Designing a minibinder against a thioesterase domain

The target is a thioesterase domain-containing protein from Synechococcales. Its binding site consists of an exposed β-strand, a neighbouring helix and nearby loops. Every structure and outcome here is a computed prediction, and none comes from an experiment.

The target sequence: MQDKLTDSVTPQPWRLCKRVLPQHTDHAGVMWHGAYVAWLEEARVEALAAAGLSYSAMATMGVEMPVVAMNLEYRRSIRHGDQIVLESHCGSQSGVRWPWRSCFLLDGLVMAEARVELVILGRGRLLRQPPEAVRPALSALQGGPSNTLE

The starting binder, 77 residues long: MSSGRKRYRATITVRFRSSGIELTLIINMEGEDISEEEFKRQALSALRELERTYRERERDPGEDALEVLDIKFEISQ

A model of the two together, with the target as the first chain:
Amino acid sequence: MQDKLTDSVTPQPWRLCKRVLPQHTDHAGVMWHGAYVAWLEEARVEALAAAGLSYSAMATMGVEMPVVAMNLEYRRSIRHGDQIVLESHCGSQSGVRWPWRSCFLLDGLVMAEARVELVILGRGRLLRQPPEAVRPALSALQGGPSNTLE
Amino acid sequence: MSSGRKRYRATITVRFRSSGIELTLIINMEGEDISEEEFKRQALSALRELERTYRERERDPGEDALEVLDIKFEISQ
């Protein structure tokens, strides 16, 4: 069977699949807002590594990508036992900011959304352009994951 | 009975110690039967996690990575 690939459609999202454990929840079994933040970071770290640039490699170069804005929109509670797919995209750079947009999905239903903005620091200074060494990875991050069909 | 649907917003402004860059964390939530106290606890857990991620990256011993400049909680219907 031949899949329909390689259109001018939106790139595939970076995906992080997680099961909600008791450690992620309050006493009522509802996921802590902090757990959302932790998963958002994990998603960025894993996507960037898959795009060819680990956070440890960035640190060796003196490069950091801190979050400078985060907007979380909670639509429906995520609870202990839920199996979540966190889908994310790295958008086009706007000024010095790099957008990272995410959806927390339970069986395709949007439970929450996040908009994150990152900047790039070189040796503690805000950079208007990323260092050349990291540009291929950032481009790959914007392009989404390589094809992995399962 | 009453409309139990409330809209909660937390706006937390912090500054990175190393760069002086300010960050705004905005959390919006809708829900029924969630108390103001519970929302505040949830929003602060997000801030704590944000602080944890930057503390682990900072090389200065014993210093917070983020300085909290302002916290505002808002609740509306």

The binder's second strand pairs with the target's strand from V68 to Y74, while its first helix lies against the target from W32 to E41. Each mutant is compared with the template, meaning the best design so far.

Would F16Y loosen the binder's grip? F16, on its first strand, rests against the target's P66. No, the predicted grip tightens greatly. Tyrosine keeps that contact, reaches the target's V67 and hydrogen bonds to its backbone. The added hydroxyl probably explains the gain, anchoring a ring that already fits. This mutant becomes the template.

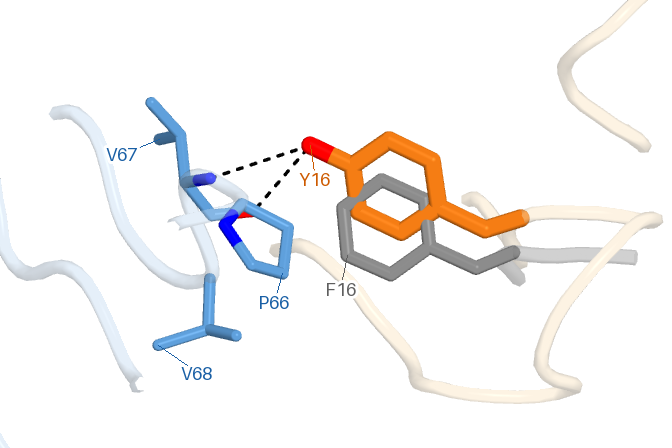
F16Y near the target's P66, V67 and V68, with the old side chain in gray, the new one in orange and target residues in blue. Only one of the repeated predictions is pictured each time, with dashes for its possible hydrogen bonds; the discussion ignores those that don't recur across predictions.

What is the effect of E22N, at a second-strand position that only grazes the target's V68? The prediction is neutral. Asparagine is just as peripheral, so the lost charge seems unimportant.

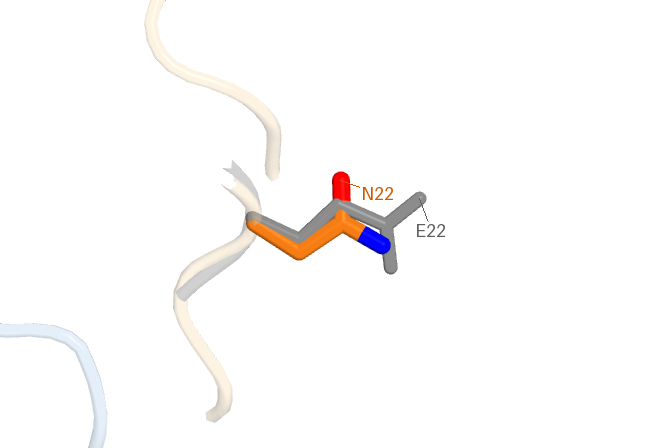
E22N, with no target residue close enough to draw.

How does A43V + S45H change affinity? In the binder's helix, A43 brushes the target's H33 and S45 hydrogen bonds to the backbone of its G34. Predicted affinity falls sharply. V43 makes no lasting contact, H45 trades the hydrogen bond for contact with the target's W32, and the binder's Y16 loses hold of V67. Extra bulk may unseat the helix, though either mutation could be responsible.

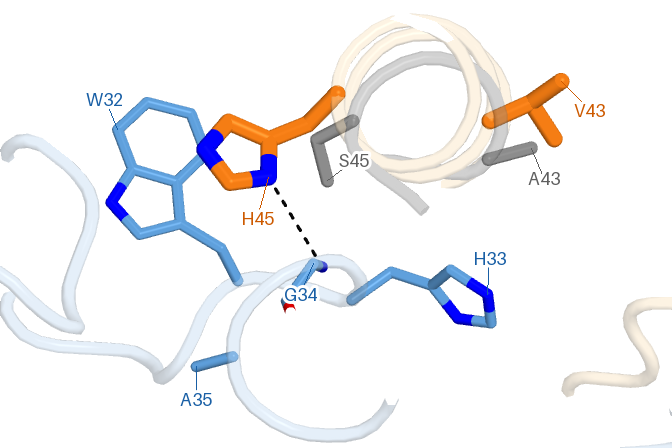
A43V + S45H beside the target's W32, H33, G34 and A35.

Does M29Q favour binding or disfavour it? M29, on the pairing strand, leans against the target's Y74. Neither, the model suggests. Glutamine keeps that contact and adds a hydrogen bond to the target's H33, which may only repay the cost of taking a polar group out of water. The template stays.

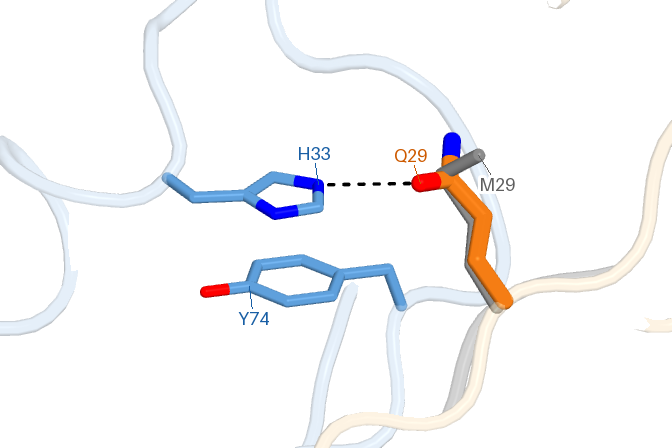
M29Q with the target's H33 and Y74.

Would Y16N + L23N beat the template? Y16 holds the target's P66 and V67, and L23 covers its V67 and V68. No, it is predicted to fall far short. N16 only skims the target's E64, N23 keeps V68 alone, and the binder moves, losing backbone bonds to the target's M70 and L72. Small polar side chains probably cannot cover this hydrophobic patch.

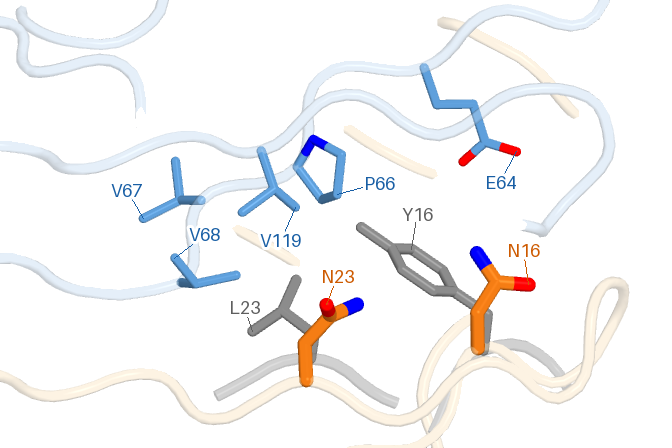
Y16N + L23N near the target's E64, P66, V67, V68 and V119, with the old binder laid onto the new pose.

If I21F + E49N were made, would it lose grip? I21 touches the target's L121, and E49 lies along G34, V37 and A38 of the target's helix. Yes, the predicted grip weakens severely. The binder can no longer be placed reliably, so there are no contacts to show which mutation is at fault.

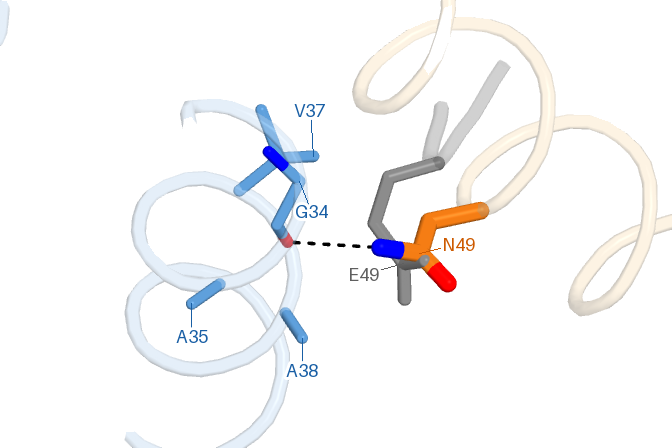
E49N beside the target's G34, A35, V37 and A38.

What does D64N do, in a binder loop with no lasting target contact? Predicted binding is essentially unaltered. Asparagine also stays clear of the target, which likely explains the indifference.

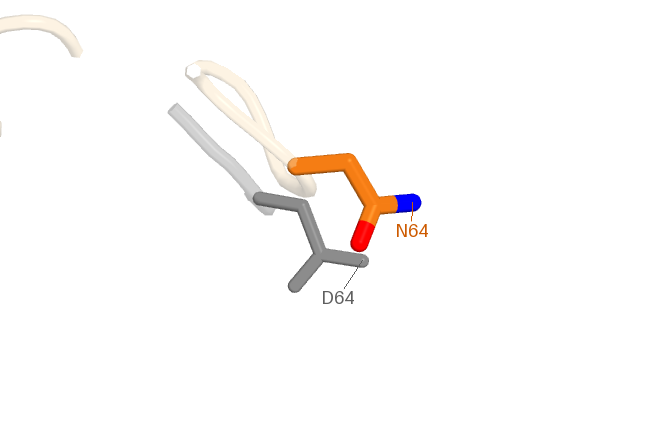
D64N, with no target residue near enough to show.

What happens to affinity with L25F + N28Y? L25 sits against the target's M70, while N28 touches its E73 and makes backbone bonds to L72 and Y74. Computed affinity drops steeply. The backbone bonds survive, F25 adds contact with the target's L72 and Y28 with its N71, but the binder's F39 leaves H33 and its S45 releases G34. The larger rings may gain strand contacts at the helix's expense.

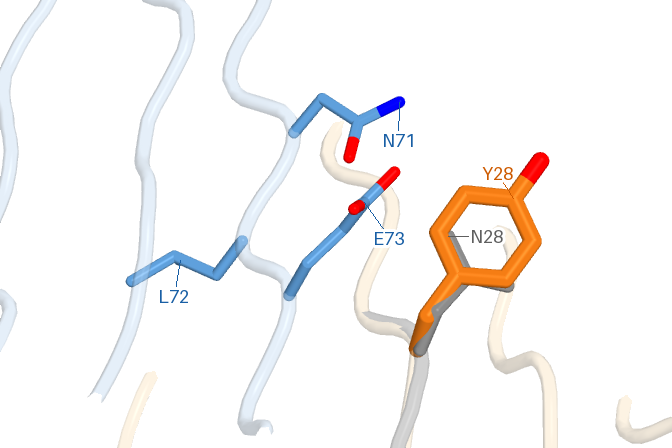
N28Y with the target's N71, L72 and E73.

Does E30D + A46G help or hinder? E30 is at the fringe of the target's Y74 and R75, and A46 nestles against its H33. The prediction strongly disfavours it. D30 remains marginal, G46 hardly reaches the target, and the binder's F39 and L50 lose H33 and V37 respectively. Glycine is the likelier cause, since it removes a contacting methyl and tends to destabilise helices, but it is not tested alone.

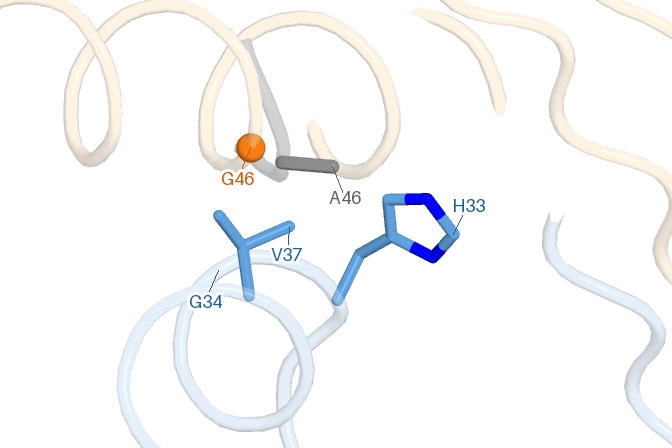
A46G facing the target's H33, G34 and V37.

Would T53K outdo the template? T53, in the binder's helix, touches the target's E41. Probably not, as the two are predicted to be about even. Lysine forms a salt bridge with E41, but such pairs often add little when water competes for both charges.

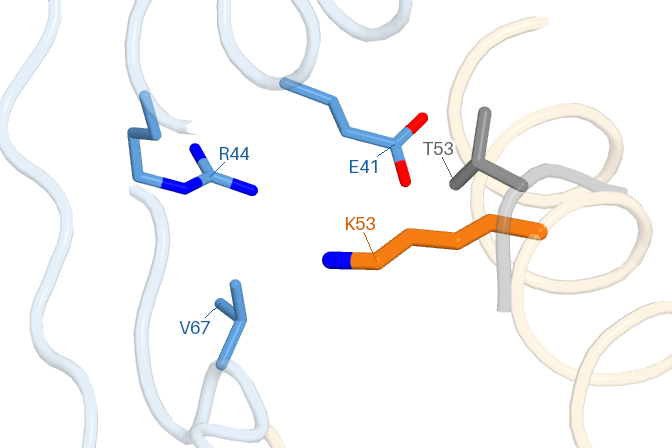
T53K near the target's E41, R44 and V67.

Would I27E + M29Q weaken the grip? I27 contacts the target's L72 and Y74, and M29 also meets Y74. No, the modelled grip tightens. E27 hydrogen bonds to the target's H33 and Y74, Q29 bonds to H33, and both lie against Y74. Elsewhere, the binder's R7 gains a salt bridge to E73 and its N28 a hydrogen bond to N71. Since M29Q alone is neutral, I27E appears to make the difference, perhaps with Q29's help, by satisfying the polar groups on the target's rings. Both mutations enter the template.

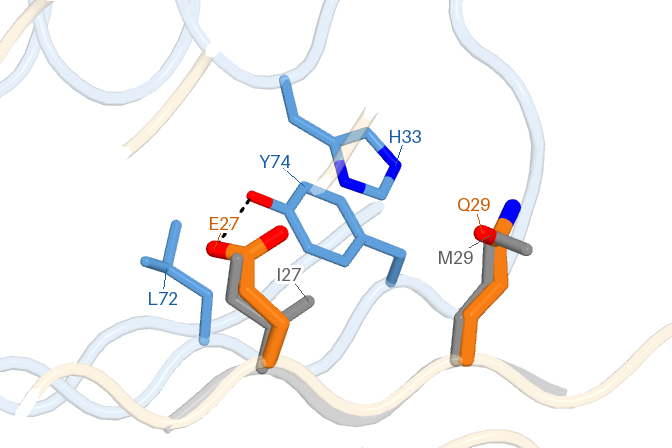
I27E + M29Q with the target's H33, L72 and Y74.

What effect does I26R + Q42P have? I26 pairs with the backbone of the target's M70 and L72 and touches N71, while Q42 lies against its W32 and H33 and bonds to the H33 backbone. Predicted binding suffers. R26 preserves the strand contacts, but P42 keeps only its contact with H33. Proline, which also disrupts helices, is the more plausible cause, though the pair is not separated.

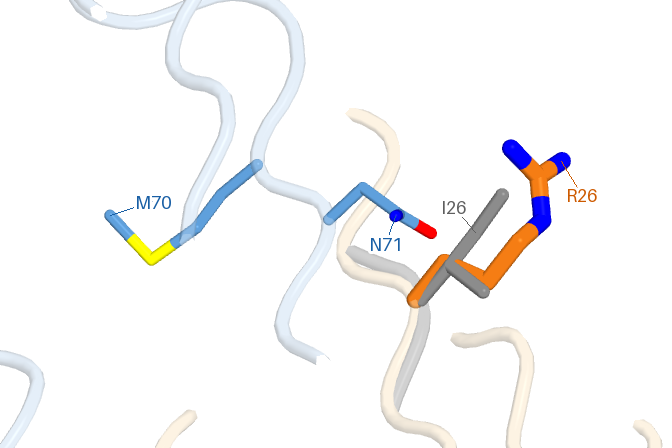
I26R beside the target's M70 and N71.

How does S45A affect affinity, given that S45 hydrogen bonds to the target's G34 backbone? It is expected to leave it about unchanged. Alanine gives up the bond and touches the target's W32 instead. Histidine does likewise in the much poorer A43V + S45H mutant, so that loss may reflect its bulk or V43 more than the missing bond.

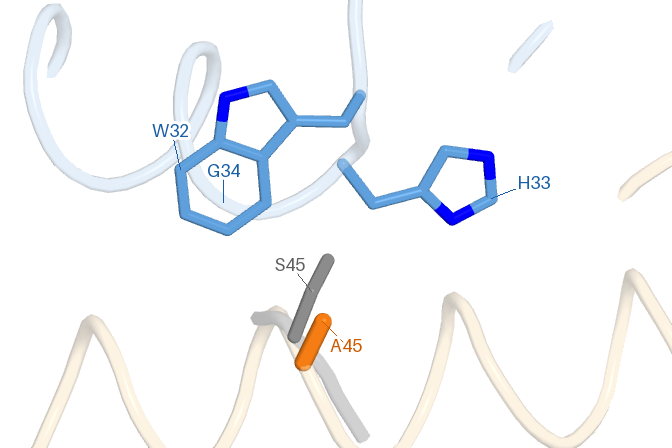
S45A near the target's W32, H33 and G34.

Does T24W favour binding? T24 makes backbone bonds to the target's V68 and M70. The model disfavours it. Those bonds persist and the binder's helix picks up some contacts, but its L23 loses the target's V67 and its L50 loses M70. The big ring gains no steady contact of its own and may disturb the hydrophobic fit nearby.

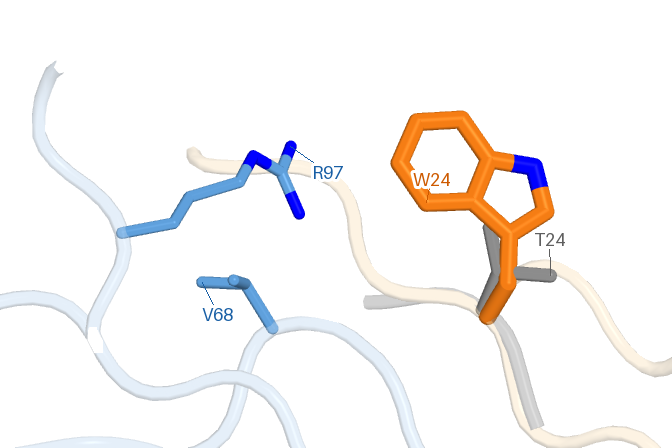
T24W with the target's V68 and R97.

If built, would I26Y + A46N beat the template? I26 pairs with the target's strand and touches N71, and A46 meets its H33. Probably not, as it is predicted to fall short. Y26 keeps the same contacts, while N46 adds contact with the target's V37 and hydrogen bonds to G34 and Y74. However, the binder's S45 releases G34 and its L50 leaves M70. Asparagine may crowd this spot, though tyrosine could also contribute.

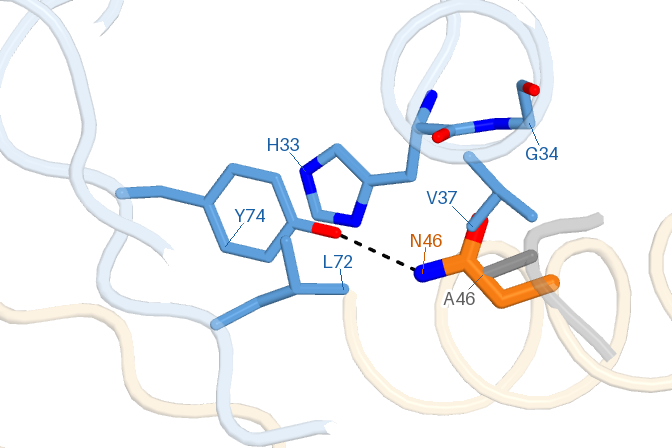
A46N among the target's H33, G34, V37, L72 and Y74.

Would I21P + A46E lose grip? I21 rests on the target's L121 and A46 on its H33. Yes, the predicted loss is large, and no dependable binding arrangement emerges. Proline could break the binder's strand, or glutamate could force a charge into a tight space, but there are no contacts to decide between them.

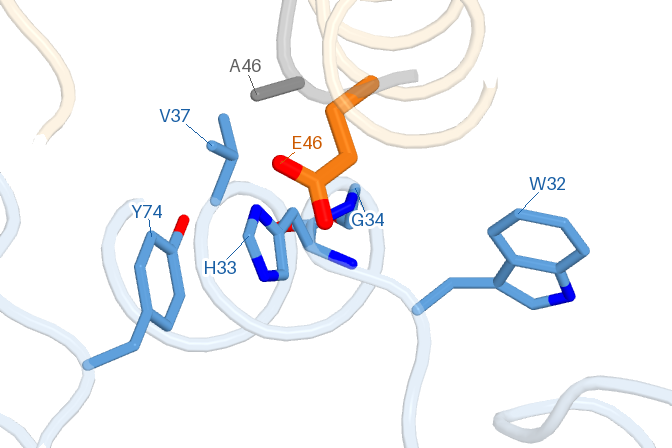
A46E, laid onto the earlier design's pose, near the target's W32, H33, G34, V37 and Y74.

The best design overall carries F16Y + I27E + M29Q. It is predicted to bind far better than the starting binder, with a confidently modelled interface.

Its sequence: MSSGRKRYRATITVRYRSSGIELTLIENQEGEDISEEEFKRQALSALRELERTYRERERDPGEDALEVLDIKFEISQ

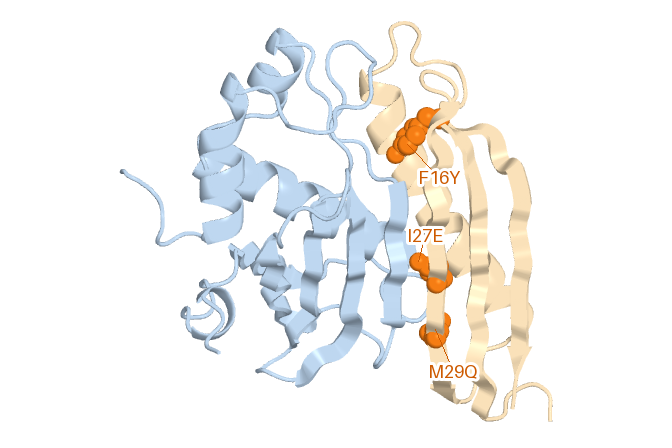
The final complex, with the target in pale blue, the binder in pale orange and side chains that differ from the start as orange spheres.

For this target, the predictions favour a binder that pairs its backbone at positions 24, 26 and 28 with the target's strand. Toward one end, they favour tyrosine at binder position 16, bonded to the target's V67 backbone, with aliphatic I21, L23, L25 and L50 covering the hydrophobic surface nearby. Toward the other, they favour polar partners for the target's H33 and Y74, namely glutamate at 27 alongside glutamine at 29.

In the binder's helix, the favoured designs keep Q42 against the target's W32 and H33, serine or alanine at 45, alanine at 46 and E49 along the target's helix. The tested changes at binder positions 22, 53 and 64 make little predicted difference. The predictions argue against tryptophan at 24 and, on the evidence of paired mutations only, against new aromatic rings along the pairing strand, asparagines at 16 and 23, prolines at 21 or 42, and replacing A46. A new hydrogen bond or salt bridge does not reliably raise predicted affinity, especially when it comes at the expense of the existing fit.